# Tuning a minibinder for a DUF3024 protein, one side chain at a time

A glutamine sits in a loop of our target, a DUF3024 domain-containing protein, with an amide that can both donate and accept hydrogen bonds. The surrounding site includes a strand bearing an aspartate and a helix with neighboring isoleucines.

Target sequence: MPVPPERLKERIAYIVNHHGTQHRPRLEEVTITWRGSFGYLIAWDGFLPGMNEQIKLCRIEYLGDDEEWGFAIYDPATETYVPSQLTTGRDTGHPTEAFDTAAIIHLADYTA

The binder is a 65-residue miniprotein that meets this surface with two helices and the loop between them.

Starting sequence: MIEFDLSDPVERRVHNAIRFYLILLREEESGAFEGSEEGEELLRFAKELLERDLEAYRESKAARQ

Structure prediction before any mutation:
Amino acid sequence: MPVPPERLKERIAYIVNHHGTQHRPRLEEVTITWRGSFGYLIAWDGFLPGMNEQIKLCRIEYLGDDEEWGFAIYDPATETYVPSQLTTGRDTGHPTEAFDTAAIIHLADYTA
Amino acid sequence: MIEFDLSDPVERRVHNAIRFYLILLREEESGAFEGSEEGEELLRFAKELLERDLEAYRESKAARQ
Repeated sequence: MPVPPERLKERIAYIVNHHGTQHRPRLEEVTITWRGSFGYLIAWDGFLPGMNEQIKLCRIEYLGDDEEWGFAIYDPATETYVPSQLTTGRDTGHPTEAFDTAAIIHLADYTA
Repeated sequence: MIEFDLSDPVERRVHNAIRFYLILLREEESGAFEGSEEGEELLRFAKELLERDLEAYRESKAARQ
């Protein structure tokens, strides 16, 4: 199973955070926790200072291609990640597309 | 009670498609998609995905060894 290089992890984390906070400016930050080939996208709500609420979004999977990652949406009812398709109709895509799909589901209150 | 065999790729896709659709239905029922064309389009897409995966499952069972 391929593991993303450290330079790629840093680049993807920067791009996702920039993209996420630009499109959802009420968010304090979007972070990625890396575990092997997987990256776990988490949004951080800055609405309540001193009470950092995390919002689990989705999991991306590095497949050996910097531009095409696997996607699984976070299901809070079961606390699991469910392989899913992006809004593009594909099983794989860029991590910003993964963020966008998950934001429709988990960040609906943050569109204003 | 029917449980899907998650080691079978066809059954795993149906299982995952059902769960994805249920996640979106809960968001719709809670009102999260109210006024959201993106949310409603995603819900429609998830239903279409489930229907396609169910058809593949039926075909897989019809071809059973």

Each trial makes one substitution in the best design so far, which we call the reference. All structures and outcomes here are computed predictions, untested by experiment.

## Trial 1: Asn16Leu

Predicted affinity after Asn16Leu stands below that of the starting design. Asn16, in the binder's first helix, rests against the target's Pro83. Leucine is similar in size and might seem a natural partner for a proline ring, yet the variant has no reliable bound arrangement. The polar amide may matter in a way the contacts do not reveal, and Asn16 stays.

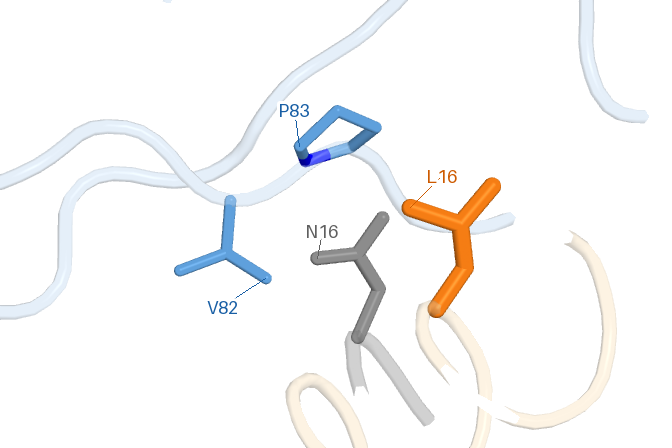
Asn16Leu beside Val82 and Pro83, with the old side chain in gray, the new one in orange and target residues in blue. These views use one predicted model apiece and draw its polar contacts as dashes; some don't hold up in repeat predictions, and the text doesn't count them.

## Trial 2: Phe20Leu

The Phe20Leu substitution compromises modelled affinity. Phe20, one turn further along the helix, lies against the target's Ile73 and Ser84. With leucine, the binder cannot be placed with confidence. Both side chains are hydrophobic, so the ring's reach or flat shape is likely what counts, and Phe20 is retained.

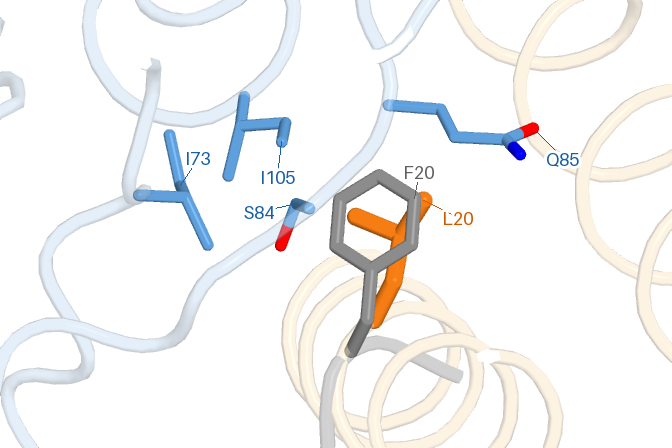
Phe20Leu with the target's Ile73, Ser84, Gln85 and Ile105.

## Trial 3: Ile23Tyr

Ile23Tyr is expected to impair binding. The binder's Ile23, also in the first helix, leans on the target's Asp75. Tyrosine could in principle donate a hydrogen bond to that carboxylate, but no convincing complex emerges. Its long, rigid ring may be too much for the space, so isoleucine remains.

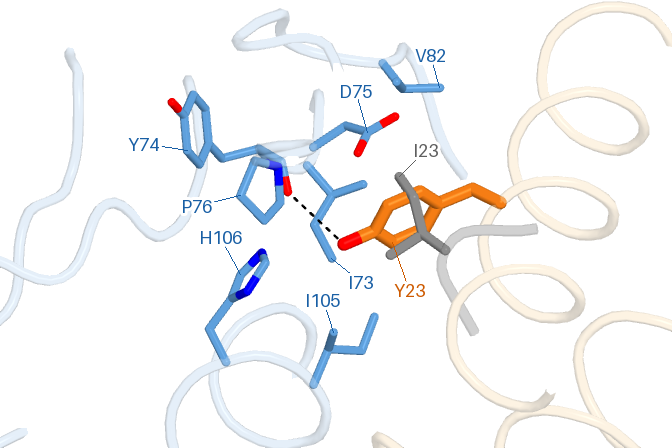
Ile23Tyr among target residues including Ile73, Asp75, Val82 and Ile105.

## Trial 4: Phe45Gln

Computed affinity after Phe45Gln stands far above that of the reference. Phe45, in the binder's second helix, only grazes the target's Gln85. Glutamine hydrogen-bonds to Gln85 and to the backbone of the target's Leu86, while settling against Gln85 and Thr87.

This target loop offers polar groups with which a phenyl ring cannot form ordinary hydrogen bonds. A flexible amide can, which plausibly explains the large gain. Gln45 is carried forward.

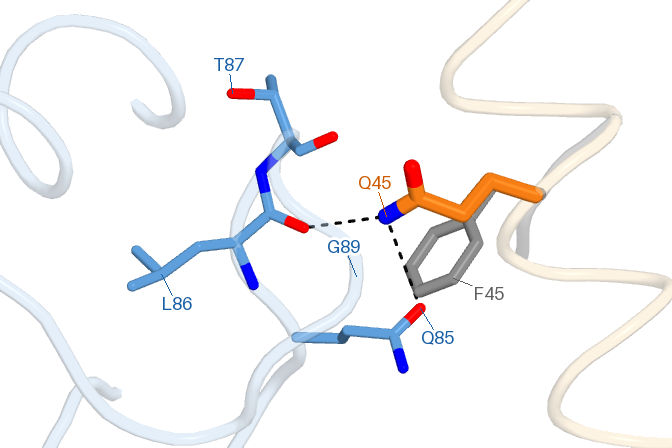
Phe45Gln beside the target's Gln85, Leu86, Thr87 and Gly89.

## Trial 5: Glu27Tyr

The Glu27Tyr substitution lowers predicted affinity. Glu27, in the binder's first helix, touches the target's Ile105. Tyrosine keeps that contact and adds a hydrogen bond to neighboring His106.

Other contacts shift too. The binder's Phe33 moves from the target's Ile104 to Ile105, binder Glu38 gains a salt bridge with target Arg24, and binder Leu42 loses target Thr87. Accommodating the ring may cost more in packing than the new polar contacts repay. The substitution is dropped.

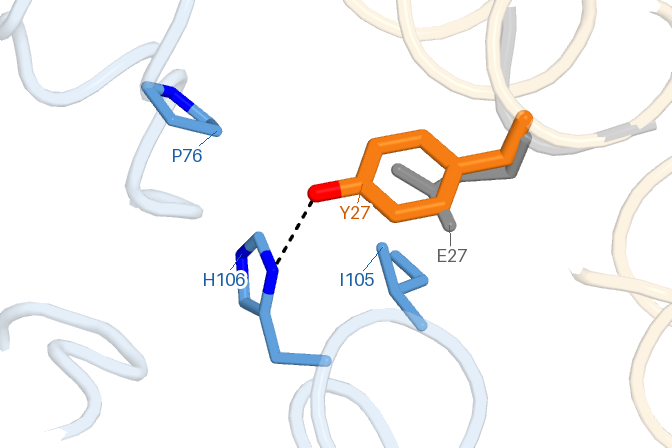
Glu27Tyr with the target's Pro76, Ile105 and His106.

## Trial 6: Arg52Glu

Arg52Glu is predicted to impair binding severely. Arg52, in the binder's second helix, only brushes the target's Gln85, yet the glutamate variant finds no dependable position on the target. So faint a contact does not explain the loss. Reversing the charge may upset longer-range electrostatics or the binder's own helices, and Arg52 stays.

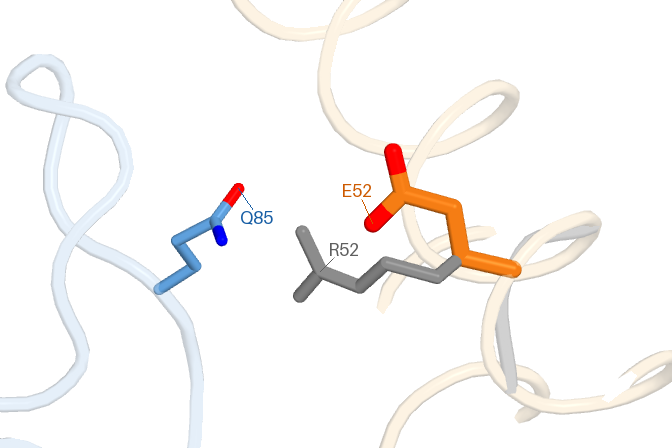
Arg52Glu laid onto the earlier design's pose, near the target's Gln85.

## Trial 7: Arg26Asp

Modelled affinity after Arg26Asp falls far below that of the reference. Arg26 reaches from the binder's first helix to form a salt bridge with the target's Asp75. With aspartate, the binder's placement becomes uncertain. The likely cause is that an attraction between opposite charges gives way to repulsion between acids. Arg26 is kept.

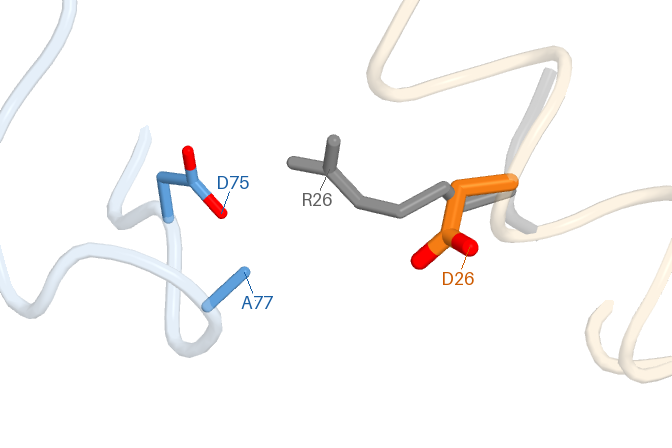
Arg26Asp overlaid on the earlier design's pose, with the target's Asp75 and Ala77.

## Trial 8: Leu49Gln

The Leu49Gln substitution boosts predicted affinity. Leu49 sits one turn beyond Gln45 in the binder and rests on the target's Gln85, as does its replacement. Elsewhere, the binder's Phe20 gains contact with Gln85, and its Arg19 recovers a hydrogen bond to the target's Thr78 seen in the starting design.

Gln49 shows no hydrogen bond of its own to the target. The benefit may come from a better match to polar surroundings or a small adjustment of the whole interface. It joins the reference.

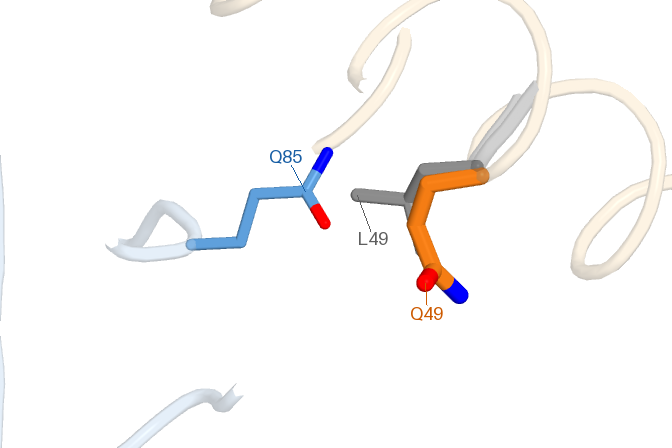
Leu49Gln next to the target's Gln85.

## Trial 9: Arg19Lys

Arg19Lys is expected to weaken binding sharply. In the binder's first helix, Arg19 hydrogen-bonds to the target's Thr78 and Thr80 and lies across Val82. Lysine keeps only the Val82 contact. On the other helix, Gln45 loses its hold on the target's Leu86 backbone and Thr87.

Positive charge alone appears insufficient. Arginine's longer reach and broad guanidinium group may help set the binder's position, and it stays.

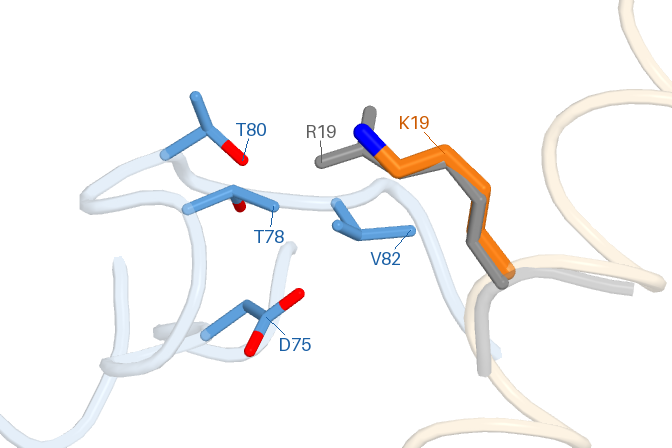
Arg19Lys with the target's Asp75, Thr78, Thr80 and Val82.

## Trial 10: Glu27Thr

Predicted affinity after Glu27Thr rises above that of the reference. Both side chains touch the target's Ile105, so the contacts alone do not explain the gain. Threonine is compact, uncharged and carries a methyl group. It may suit a hydrophobic neighbor better than charged glutamate does, without demanding the room that tyrosine needs. Thr27 is carried forward.

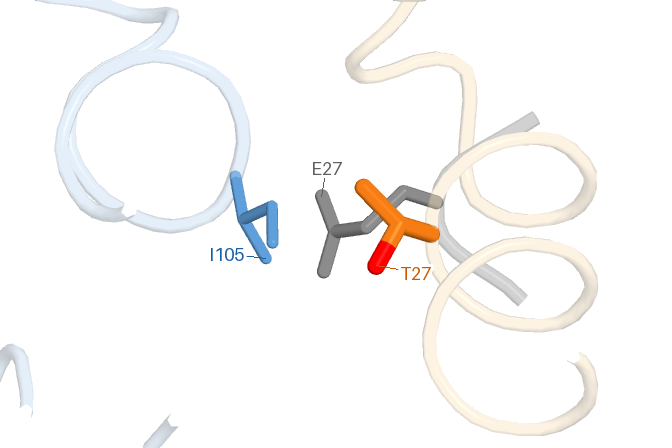
Glu27Thr beside the target's Ile105.

## Trial 11: Arg19Gln

The Arg19Gln substitution compromises computed affinity. In the current reference, the binder's Arg19 hydrogen-bonds to the target's Thr80 and rests on Val82. Glutamine, like lysine, preserves the packing but loses the hydrogen bond. Its amide probably cannot reach as far, and arginine again remains.

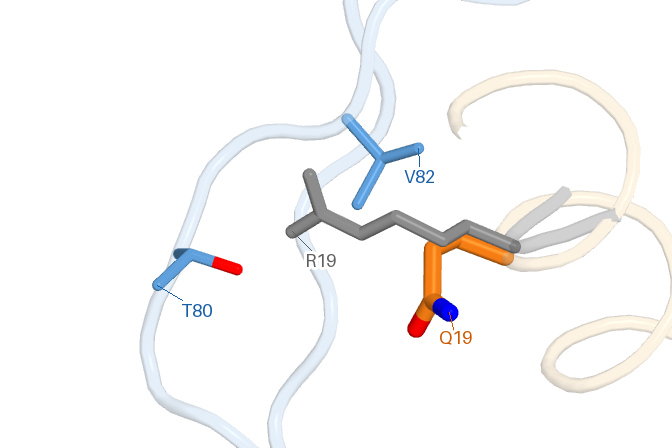
Arg19Gln with the target's Thr80 and Val82.

## Trial 12: Ala46Leu

Ala46Leu is predicted to impair binding greatly. Ala46, in the binder's second helix, scarcely reaches the target's Gln85. Leucine makes fuller contact there, but the binder's Phe20 loses Gln85, and its Leu42 loses the target's Thr87 and Thr101. The larger side chain seems to act as a wedge, gaining contact at its neighbors' expense. Ala46 stays.

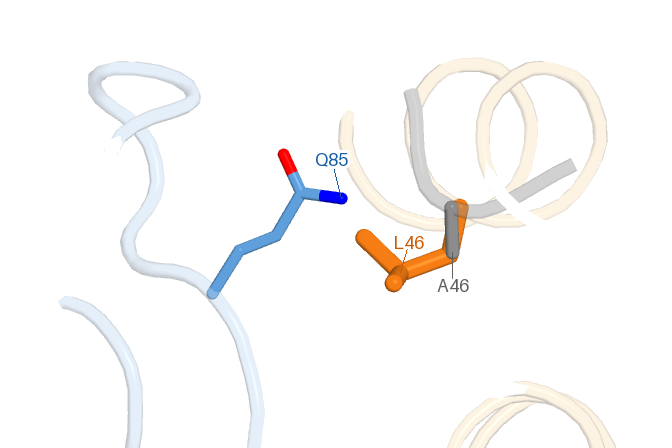
Ala46Leu beside the target's Gln85.

## Trial 13: Glu38Phe

Modelled affinity after Glu38Phe stands below that of the reference. Glu38, early in the binder's second helix, lies against the target's Ile104. Phenylalanine touches the same residue and finds no new partner, while the binder's Leu42 parts from the target's Thr101. The ring's bulk may disturb nearby packing, so Glu38 is retained.

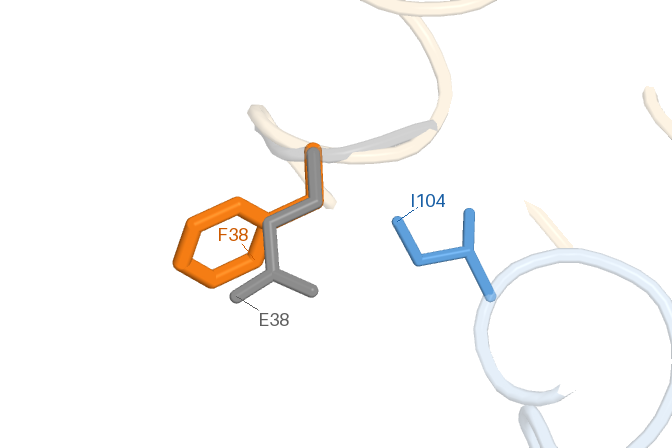
Glu38Phe next to the target's Ile104.

## Trial 14: Glu59Arg

The Glu59Arg substitution leaves predicted affinity about where it is. Position 59 lies far along the binder's second helix, where neither side chain makes lasting contact with the target. That presumably explains why a charge reversal is tolerated here. With no clear gain, the reference is unchanged.

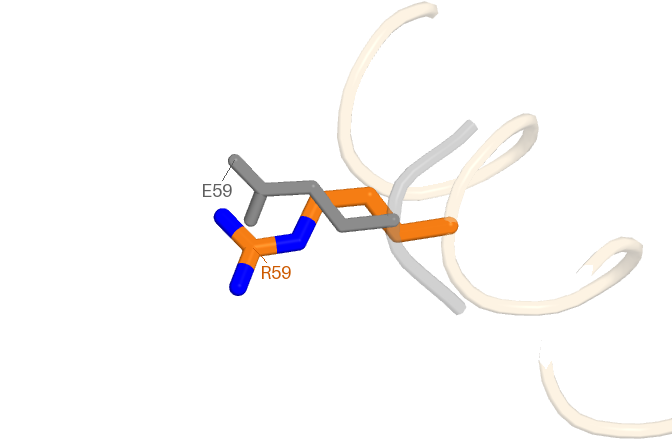
Glu59Arg, with no target residue close enough to be drawn.

## Trial 15: Ala32Lys

Ala32Lys is expected to make little difference to binding. Ala32, in the binder's connecting loop, skims the target's Ala108. Lysine brushes Asp109 as well, but forms no salt bridge with it, and the binder's Gln45 loses contact with the target's Gly89. A flexible lysine at the rim may remain mostly in water. It is not adopted.

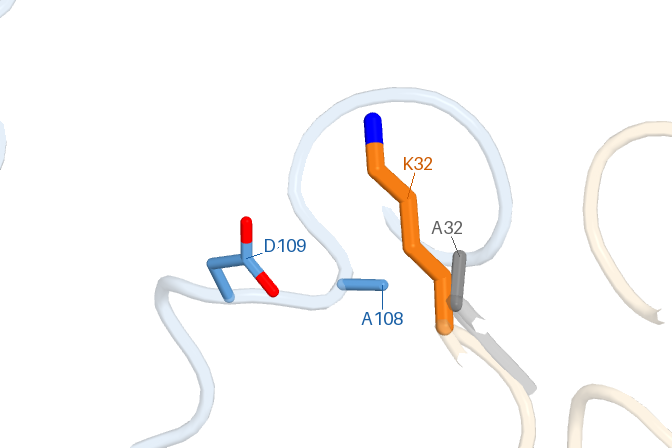
Ala32Lys near the target's Ala108 and Asp109.

## Trial 16: Ser30Ala

Computed affinity after Ser30Ala stands roughly level with that of the reference. At the end of the binder's first helix, neither residue engages the target consistently. Alanine generally favors helices more than serine does, but no benefit shows here, and Ser30 stays.

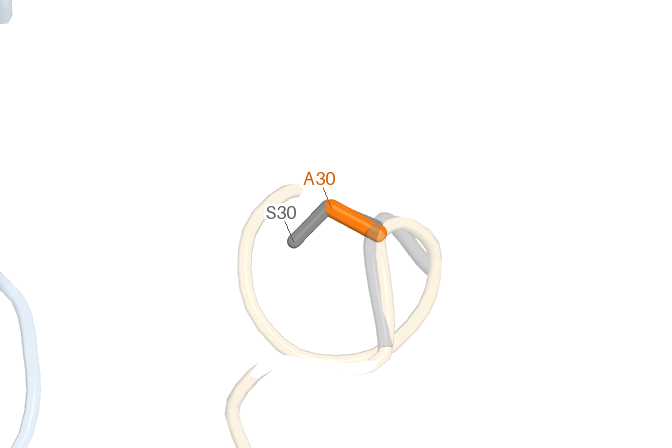
Ser30Ala, with no target residue near enough to appear.

## Trial 17: Phe20Leu

The Phe20Leu substitution, now made in the updated reference, severely compromises predicted affinity. The binder's Phe20 here spans the target's Ile73, Ser84, Gln85 and Ile105, whereas leucine reaches only Ser84. The binder's Gln45 gains a backbone hydrogen bond with the target's Gln85 but loses touch with Gly89.

This supports the earlier reading: the ring seems to bridge a strand, a loop and a helix of the target in a way leucine cannot. Phe20 is kept.

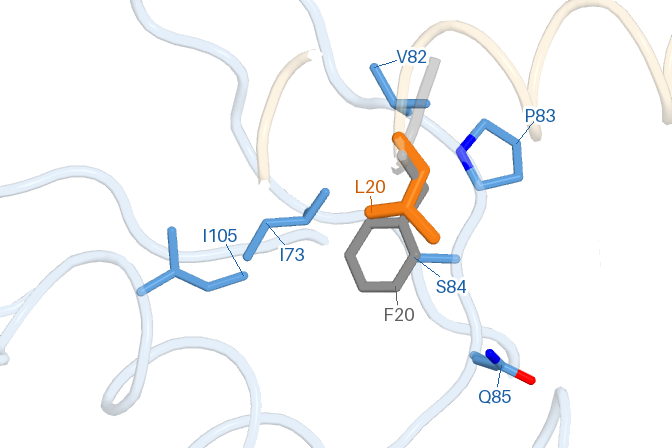
Phe20Leu among target residues including Ile73, Ser84, Gln85 and Ile105.

## Trial 18: Ala46Ser

Ala46Ser makes no appreciable difference to modelled binding. Like alanine, serine only grazes the target's Gln85, although the binder's Leu42 loses contact with the target's Ile104. Set beside the leucine result, this suggests that small size matters more than polarity at position 46. The reference keeps alanine.

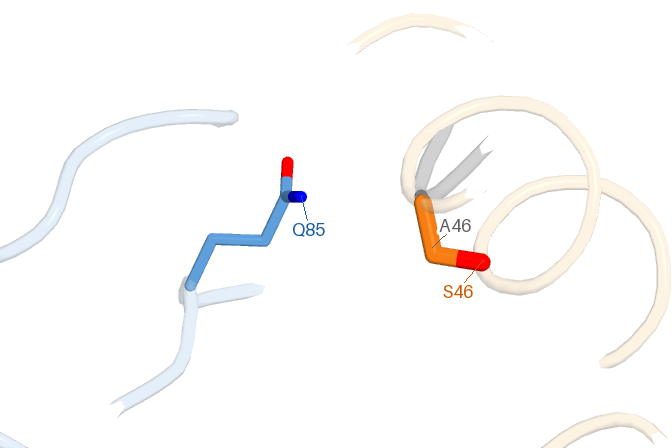
Ala46Ser beside the target's Gln85.

## The final design: Glu27Thr + Phe45Gln + Leu49Gln

The best design carries Glu27Thr + Phe45Gln + Leu49Gln. It is predicted to bind far better than the starting design, and its interface is modelled with confidence.

Final sequence: MIEFDLSDPVERRVHNAIRFYLILLRTEESGAFEGSEEGEELLRQAKEQLERDLEAYRESKAARQ

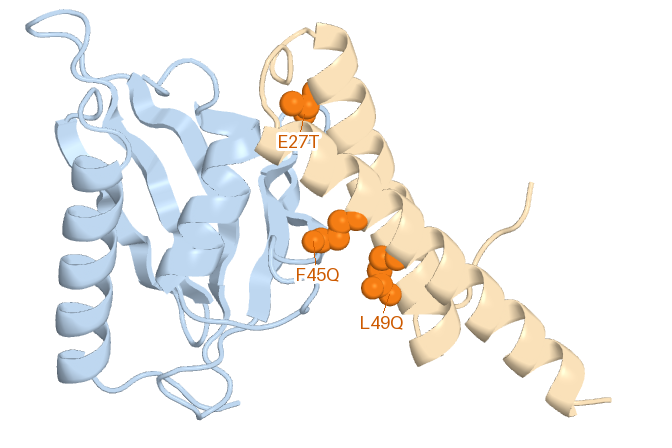
The final complex, with the target in pale blue, the binder in pale orange and the side chains that differ from the start as orange spheres.

## What this target wants from a binder

On the binder's first helix, the predictions favor arginine at 19 to hydrogen-bond with the target's Thr80, phenylalanine at 20 to span the site, and arginine at 26 to pair with the target's Asp75. Asn16 and Ile23 outperform the replacements tried, and compact, neutral Thr27 suits the target's Ile105.

On the second helix, they favor glutamines at 45 and 49, facing the target's Gln85 loop, with a small residue at 46. The binder's Leu24, Phe33 and Leu42 cover the target's Ile104 and Ile105 patch, and its Arg13 pairs with the target's Asp91, though no trial tests these positions directly.

The predictions argue against extra bulk at binder positions 23, 27, 38 and 46, acids at 26 and 52, and even conservative swaps at 19 and 20. The peripheral changes at 30, 32 and 59 offer little. Overall, they favor keeping the hydrophobic packing undisturbed while meeting the target's polar loop with polar side chains.